# Mutating an antibody Fv against NADH-quinone oxidoreductase subunit F

The surface that the antibody covered on bacterial NADH-quinone oxidoreductase subunit F spanned a helical stretch, a neighbouring strand and the loops around them. Methionine, phenylalanine and leucine formed a hydrophobic patch there, bordered by serines, cysteines and charged side chains.

Target sequence: MQKEKTQTITIKVCMGSSCFARGNAANLDYIENFVKENGLDAKIEVIGSRCENNCAVGPNVIINGENCESASPVRLEAILKKYL

Starting Fv: VH: QVQLQQPGTDLVKPGASVKLSCKASGYLSTYSFFHWVKQRPGQGLEWIGNIFVHLEFVNQNEKFKNKATLTVDKSSSTAYMHLSSLTSEDSAVYYCAITQGGSIYWGQGTTLTVSS VL: DIVMTQSQKFMSTSVGDRVSVTCKASQNINDYVAWYQQKPGQSPKALIYSASTRYSGVPDRFTGSGSGTDFTLTISDVQSEDLTEYFCEQDFNSVNTFGGGTKLEIK

Structure prediction before any mutation:
């Protein structure tokens, strides 16, 4: 019998001006399309977050507690594939 | 293009609260921010905060954390700023602005007067 | 908070002159500076973003320069309509801040 409870993965996208301007608009779009196209809405939650003054190494995306510095759709694809 | 509509004036008593509105019309991008800016008579511009519409995420100047609360109604494309415990220091013009698609668009401002 | 300092509150100039408005940041903010013009009784008008890029429709007599902590808005061939107030703004982190403003006045 398969498990009755799924663990939700949280992806935090930095909503700071520099992270958003440097690529998090594209990253957010990529993440949301990935979740939709792979039917992962129940498994992956996407929320905004603050940069905590880490903007110089941005754009920042935090996936299940781990920061993906200088995030891009290519880097995000490599990480997100493991949730398929 | 997007256009922003703000009420022109509001007169309130000290100690009251007020909810200022900023309605967007025209094209509103999926990834837009509403900003709020305060300007007292004869003084400079002071950024209060913004709200990212899609996720309803608020960035806010710490100075205003106990004064201003930012919200958005996605269905009406309207941003709101609630100002509490009004004093004469809150008398100002309050602008909203929207950033989207690499551009910024300003409302005409609401003149708030706090007077007994 | 990142403090943006416009050290001159007032500057005198004449139509046809070149004038430079300065803005200093309290820390490195790369090129994440915007410049705004504000005429009395009007909302701000965006001139420059990313320190040096003009918004569409902004006359080329407005130029922005600088990076790091020191930023400059230069107005060449000053027109009478340019005799108004200018603000810098940083958007480097999640809390934006404006400079105190510089008013250009006729000499």
């Amino acid at each position: 019998m398969q498990k009755e409870k799924t663990q939700t993965i949280t992806i935090k996208v930095c909503m700071g001006s520099s992270c958003f301007a440097r690529g998090n608009a594209a990253n957010l779009d990529y993440i949301e399309n990935f979740v939709k196209e792979n039917g992962l809405d129940a498994k992956i939650e996407v929320i905004g977050s603050r940069c905590e003054n880490n903007c110089a190494v941005g754009p920042n995306v935090i996936i299940n507690g781990e920061n993906c510095e200088s995030a891009s759709p290519v880097r995000l694809e490599a990480i997100l594939k493991k949730y398929l | 293009q997007v256009q922003l509509q703000q009420p022109g004036t509001d007169l309130v008593k000290p100690g009251a609260s007020v909810k200022l509105s900023c309605k967007a019309s025209g094209y509103l991008s999926t990834y837009s921010f509403f900003h709020w800016v305060k300007q007292r008579p004869g003084q400079g511009l002071e950024w209060i905060g913004n709200i990212f519409v899609h996720l309803e995420f608020v960035n806010q100047n710490e100075k205003f954390k106990n004064k201003a609360t930012l919200t958005v109604d996605k269905s009406s494309s309207t941003a709101y700023m609630h100002l509490s415990s009004l004093t004469s220091e809150d008398s100002a013009v309050y602008y909203c602005a929207i950033t989207q698609g690499g551009s910024i668009y300003w409302g005409q401002g609401t003149t708030l007067t706090v007077s007994s | 908070d990142i403090v943006m300092t416009q050290s001159q509150k007032f500057m005198s100039t004449s139509v046809g002159d070149r004038v430079s408005v300065t803005c200093k940041a309290s820390q490195n903010i790369n090129d994440y500076v915007a410049w705004y013009q504000q005429k009395p009784g009007q909302s701000p008008k965006a001139l420059i973003y990313s320190a040096s890029t003009r918004y569409s429709g902004v006359p080329d007599r407005f130029t922005g320069s600088g990076s790091g902590t020191d930023f400059t808005l230069t107005i060449s061939d000053v027109q009478s309509e340019d005799l108004t107030e200018y603000f810098c703004e940083q958007d480097f982190n999640s809390v934006n801040t404006f400079g105190g403003g510089t008013k250009l006045e006729i000499k």

All structures and changes in binding described here were predicted by computation, and none was measured. Antibody residues carry the prefix H: (heavy chain) or L: (light chain), target residues have no prefix, and numbering runs sequentially along each chain. Each trial was built on and compared with the parent, the best design up to that point.

1. Mutating L:Asn96 to Asp, in CDR-L3, left predicted affinity about the same. The asparagine had made a hydrogen bond to target Ser17, whereas the aspartate only grazed that residue. The bond therefore seemed to contribute little on balance, and the parent was kept.

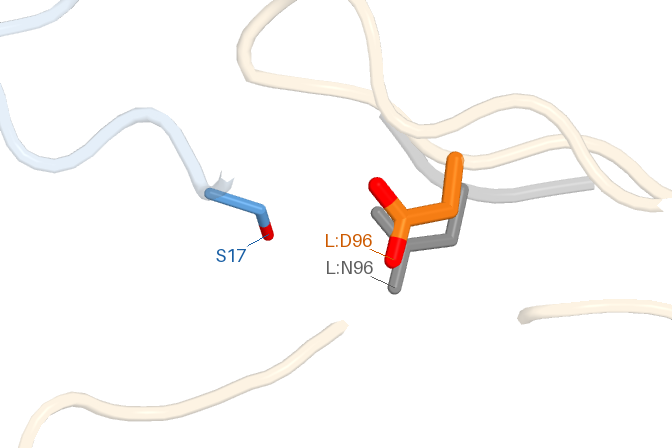
L:Asn96 to Asp beside target Ser17, with the old side chain in gray, the new one in orange and the target in blue. Dashes in these pictures mark polar contacts in a single prediction; a bond that most other predictions lack is treated as absent in the text.

2. H:Tyr31 to Val, in CDR-H1, was predicted to weaken binding and was dropped. The tyrosine had rested against Phe20, Leu28 and Asp29 of the target and made a hydrogen bond to Asp29. The variant could not be placed reliably, but valine is much shorter and has no hydroxyl, so it probably supplied neither the reach nor the bond.

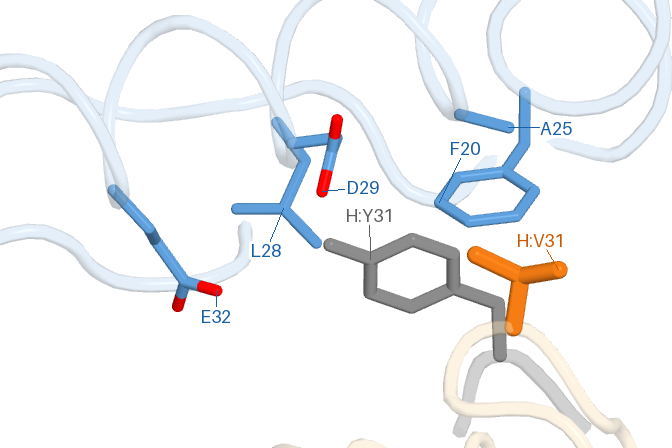
H:Tyr31 to Val, with target Phe20, Ala25, Leu28, Asp29 and Glu32.

3. Changing H:Gln100 to Glu, in CDR-H3, made no appreciable difference to modelled binding. Neither side chain kept a steady contact with the target, so the added negative charge presumably had little to attract or repel. The parent stayed as it was.

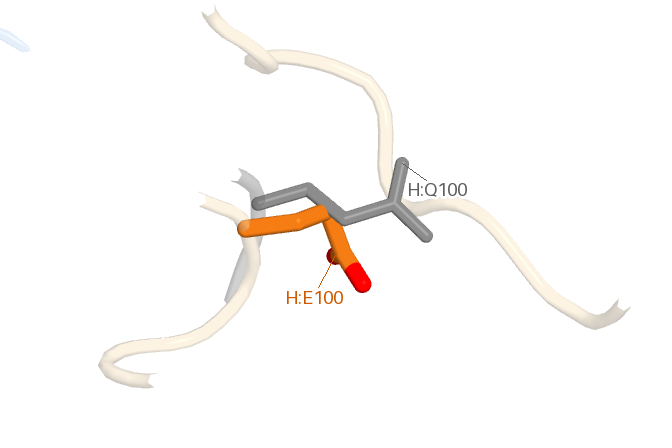
H:Gln100 to Glu, with no target residue near enough to be drawn.

4. With H:Phe33 mutated to Tyr in CDR-H1, predicted affinity held level. The tyrosine kept the contact with Phe20, added Met15 and Ser17, and made a hydrogen bond to the Met15 backbone. Elsewhere, H:Tyr31 reached Ala25, and L:Asp91 gained a hydrogen bond to Ser18 as L:Phe92 lost one. A hydroxyl must shed water to enter an interface, which may have cancelled the gains. The mutation was not kept.

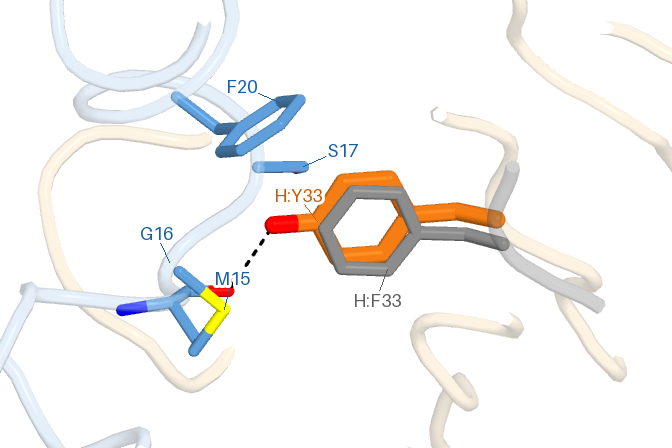
H:Phe33 to Tyr, with target Met15, Gly16, Ser17 and Phe20.

5. Predicted affinity fell when H:Phe52, in CDR-H2, was mutated to Ile. The phenylalanine had spanned Met15, Phe20 and Leu28, while isoleucine touched only Met15. Nearby H:His54 also lost its packing and hydrogen bond with Glu32. New contacts from H:Tyr31 and H:Phe33 apparently did not compensate, suggesting that hydrophobicity without the breadth of a ring was insufficient here. The phenylalanine stayed.

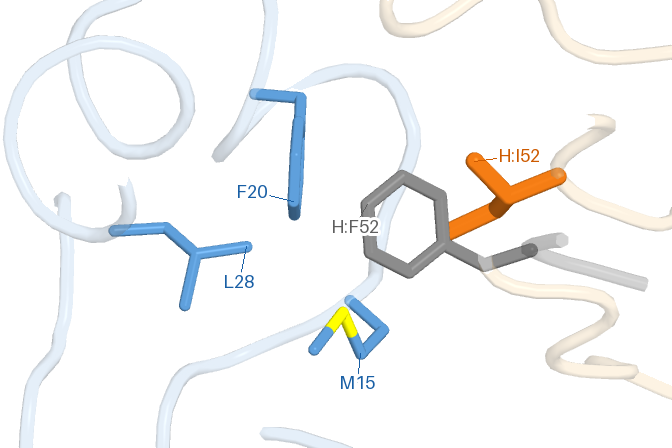
H:Phe52 to Ile, with target Met15, Phe20 and Leu28.

6. The variant with H:Tyr31 mutated to Ile was expected to be a weaker binder and was set aside. It gave no dependable pose from which to read contacts. Isoleucine offers more hydrophobic surface than valine, yet both fell short, pointing to the tyrosine's ring, its bond to Asp29, or both.

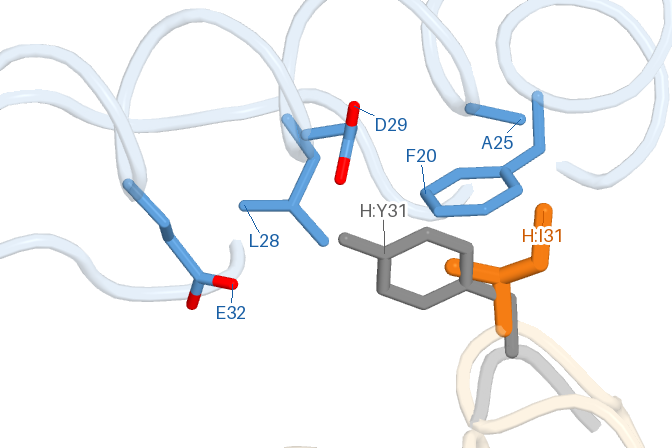
H:Tyr31 to Ile, with target Phe20, Ala25, Leu28, Asp29 and Glu32.

7. H:Phe57 to Leu, in CDR-H2, made the antibody less likely to bind, by the model. The ring had lain across Met15, Gly48, Ser49 and Arg50, and leucine retained only Met15 and Gly48. CDR-H1 picked up contacts, while the L:Phe92 backbone lost its bond to Ser18. A flat ring probably covered the target's strand better than a branched side chain could, and the parent was retained.

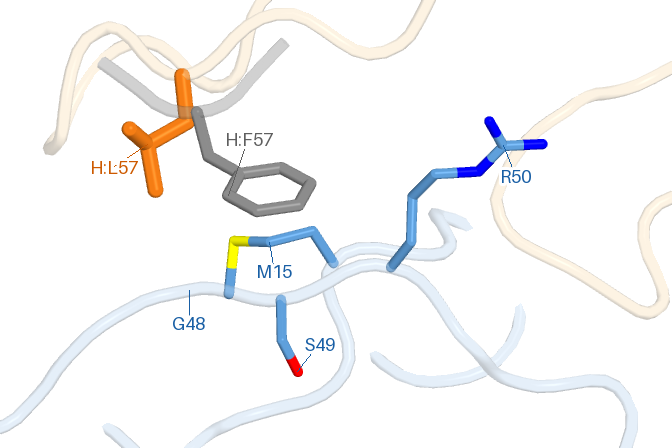
H:Phe57 to Leu, with target Met15, Gly48, Ser49 and Arg50.

8. Predicted binding was essentially unchanged by L:Tyr32 to His, in CDR-L1. Like tyrosine, histidine lay against Ser18 and Arg22 and made a hydrogen bond to Arg22. It added a bond to Ser18, but the L:Phe92 backbone lost its own bond to that serine. The exchange may have been an even one, and it was not carried forward.

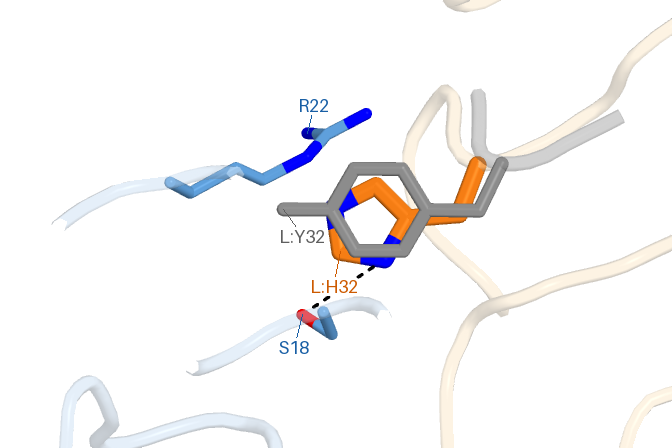
L:Tyr32 to His, with target Ser18 and Arg22.

9. Mutating H:Leu55 to Ala, in CDR-H2, caused a steep fall in predicted affinity. The leucine had touched Met15 and Leu28 in the hydrophobic patch. No trustworthy pose emerged for the variant, but a lone methyl group would plausibly leave that surface poorly covered. The mutation was discarded.

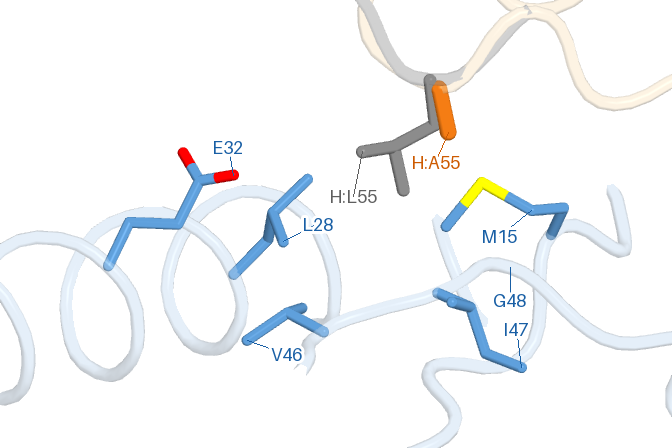
H:Leu55 to Ala laid onto the parent's pose, with target Met15, Leu28, Glu32 and Val46 through Gly48.

10. H:Phe57 to Asn was predicted to weaken binding greatly and was rejected. How this variant would sit on the target remained uncertain. Asparagine is small and polar, so it probably gave up both the ring's coverage of the strand and the hydrophobic contact with Met15 that leucine had preserved.

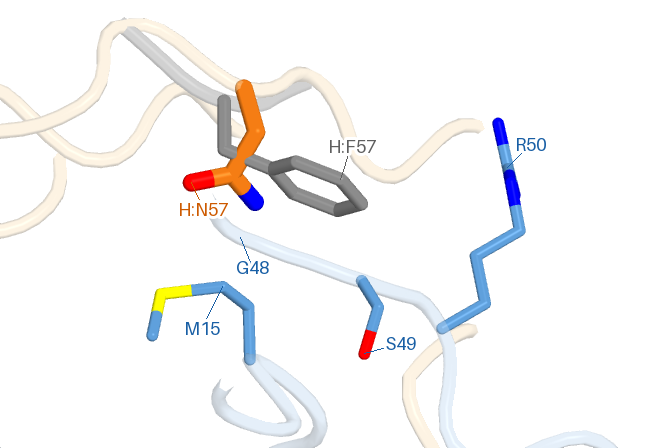
H:Phe57 to Asn laid onto the parent's pose, with target Met15, Gly48, Ser49 and Arg50.

11. With H:Phe52 mutated to His, the antibody was far less likely to bind, by the model, and the parent stood. The new contacts could not be assigned with confidence. Histidine retains a ring, but its polar nitrogens likely suited Met15, Phe20 and Leu28 poorly. Taken with the isoleucine result, this suggested a need for both size and hydrophobicity.

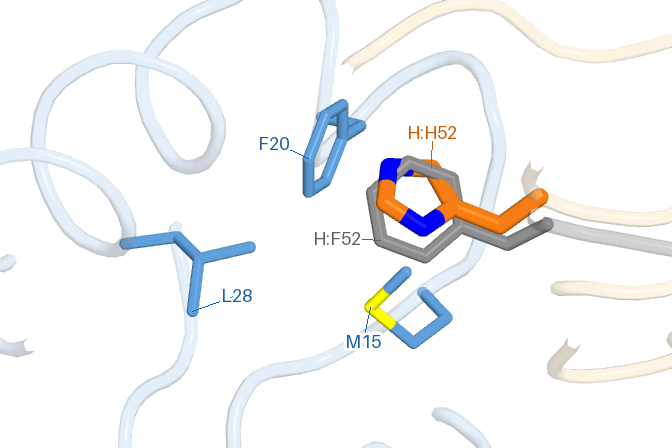
H:Phe52 to His, with target Met15, Phe20 and Leu28.

12. L:Tyr32 to Trp gave a variant expected to bind about as well as the parent. The larger ring kept Ser18 and Arg22 and reached Ala21, but made no hydrogen bond to Arg22. Meanwhile H:Tyr31 gained contact with Ala25 and lost its bond to Asp29. Extra packing may have balanced the lost bonds, and the tyrosine remained.

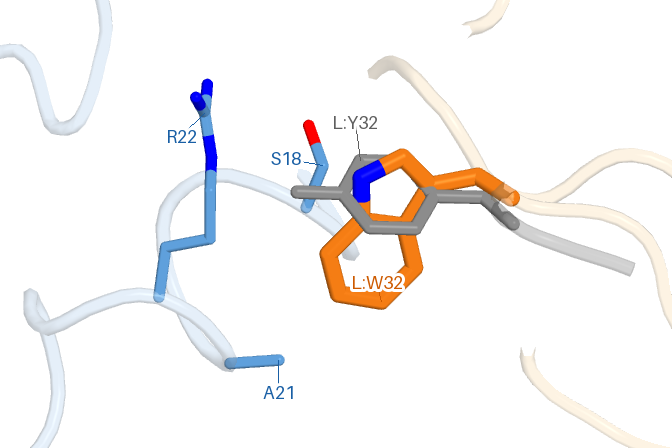
L:Tyr32 to Trp, with target Ser18, Ala21 and Arg22.

13. Predicted affinity rose with H:Gly102 to Arg, in CDR-H3, and this variant became the parent. Glycine had made no lasting contact, whereas arginine rested against Ala21. H:Tyr31 also gained Ala25 and H:Phe33 gained Met15 and Gly16, although the L:Phe92 backbone lost its bond to Ser18. The new positive charge lay close to target Arg22, which would normally be unfavorable. Added packing may have outweighed the repulsion, but the contacts explained the gain only in part.

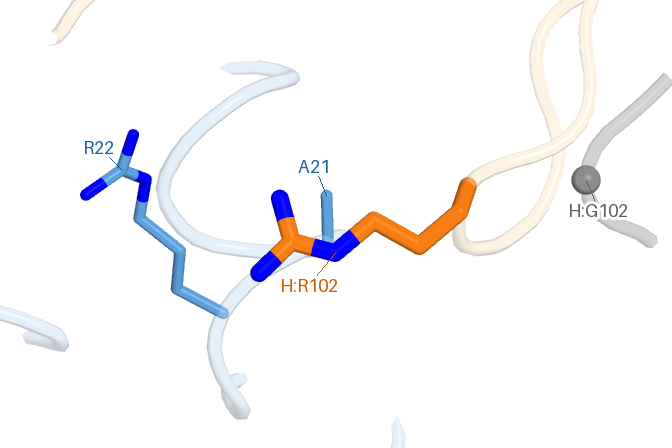
H:Gly102 to Arg, with target Ala21 and Arg22.

14. On the new parent, H:Phe57 to Thr was expected to give a much weaker binder and was not kept. The variant had no reliable pose. Like asparagine, threonine is short and polar, and it probably could not replace a ring stretching from Met15 to Arg50.

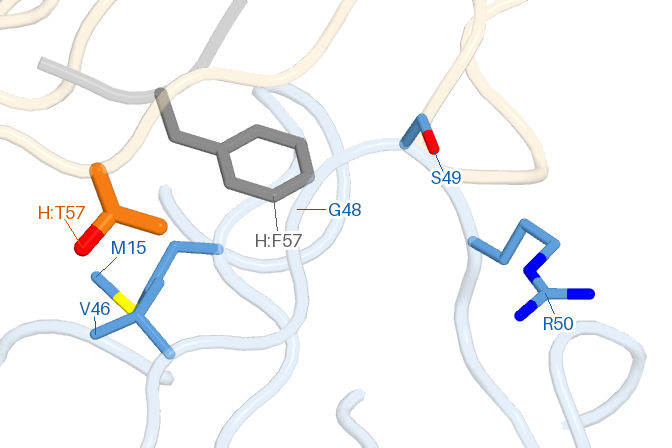
H:Phe57 to Thr, with target Met15, Val46, Gly48, Ser49 and Arg50.

15. Mutating L:Asp31 to Gln, in CDR-L1, lowered predicted affinity. In this parent the aspartate formed a salt bridge with Arg22, while neutral glutamine found no steady partner. The surroundings shifted too: L:Tyr32 gained a bond to Arg22 but lost its Ser18 contact and its bond to the Cys55 backbone, and H:Arg102 was no longer close to Arg22. The missing salt bridge was the likeliest cause of the decline, and the aspartate was retained.

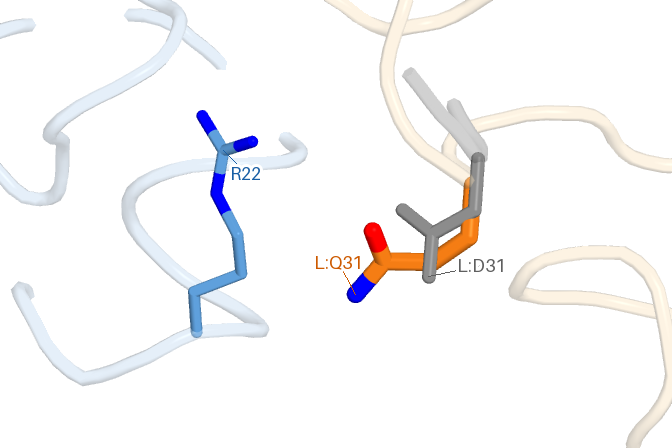
L:Asp31 to Gln, with target Arg22.

16. L:Phe92 to Tyr, in CDR-L3, left modelled affinity about where it had been. The phenylalanine had touched Ala56, and tyrosine touched both Cys55 and Ala56. Its hydroxyl made no hydrogen bond to the target, so the two rings seemed to do much the same job. The parent was unchanged.

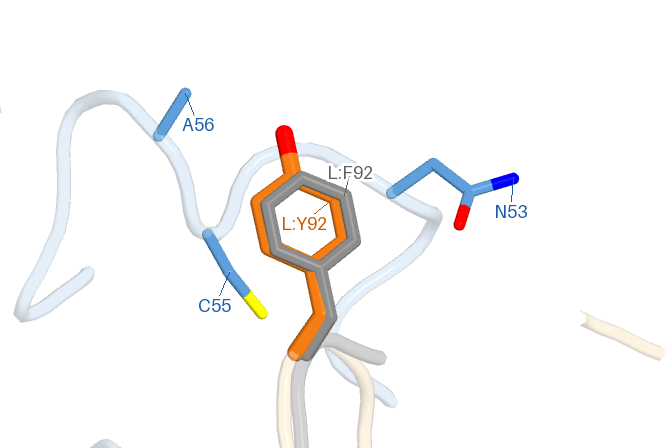
L:Phe92 to Tyr, with target Asn53, Cys55 and Ala56.

17. H:Leu55 to Phe was predicted to strengthen binding and was adopted. In this parent the leucine touched only Met15, whereas phenylalanine reached Met15, Leu28, Val46, Ile47 and Gly48. Packing against Cys55 also passed from L:Tyr32 to L:Phe92. The larger ring appeared to fill the space between helix and strand, a reading consistent with the large predicted loss for alanine.

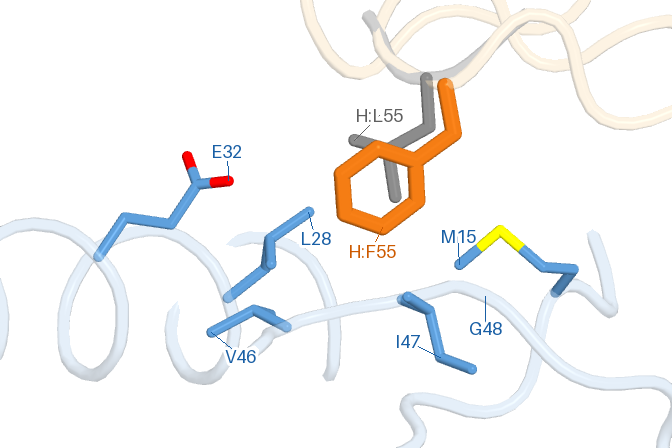
H:Leu55 to Phe, with target Met15, Leu28, Glu32 and Val46 through Gly48.

The best design overall carried two mutations, H:Gly102 to Arg and H:Leu55 to Phe. It was expected to be a far stronger binder than the starting Fv, although its interface was modelled with only moderate confidence.

Final Fv: VH: QVQLQQPGTDLVKPGASVKLSCKASGYLSTYSFFHWVKQRPGQGLEWIGNIFVHFEFVNQNEKFKNKATLTVDKSSSTAYMHLSSLTSEDSAVYYCAITQGRSIYWGQGTTLTVSS VL: DIVMTQSQKFMSTSVGDRVSVTCKASQNINDYVAWYQQKPGQSPKALIYSASTRYSGVPDRFTGSGSGTDFTLTISDVQSEDLTEYFCEQDFNSVNTFGGGTKLEIK

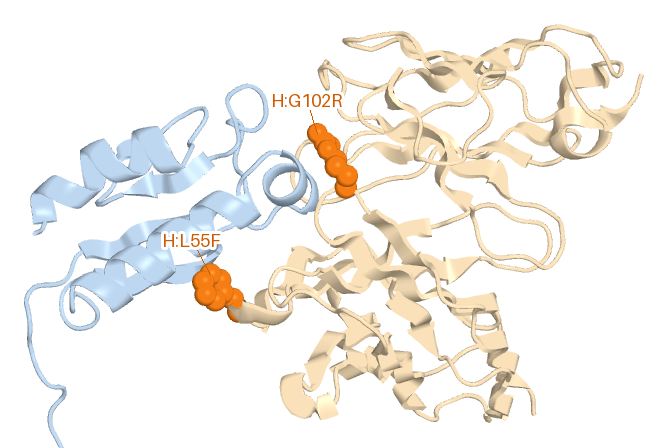
The whole final complex, with the target in pale blue, the antibody in pale orange, and H:Phe55 and H:Arg102 as orange spheres.

For this target, the predictions favored broad aromatic coverage of Met15, Phe20, Leu28 and the adjoining strand. That meant phenylalanine at H:52, H:55 and H:57, and tyrosine at H:31, where it could also bond to Asp29. Around Ala21 and Arg22, they favored arginine over glycine at H:102 and an acidic side chain at L:31 to pair with Arg22. H:His54 and H:Asn59 made hydrogen bonds to Glu32 and the Met15 backbone, but their importance went untested.

The predictions tolerated the alternative rings tried at H:33, L:32 and L:92, and acids at H:100 and L:96, without benefit even where contacts were added. They argued against neutralizing L:Asp31, exchanging the rings at H:31, H:52 or H:57 for branched aliphatic side chains and, most strongly, placing small or polar residues at H:52, H:55 or H:57.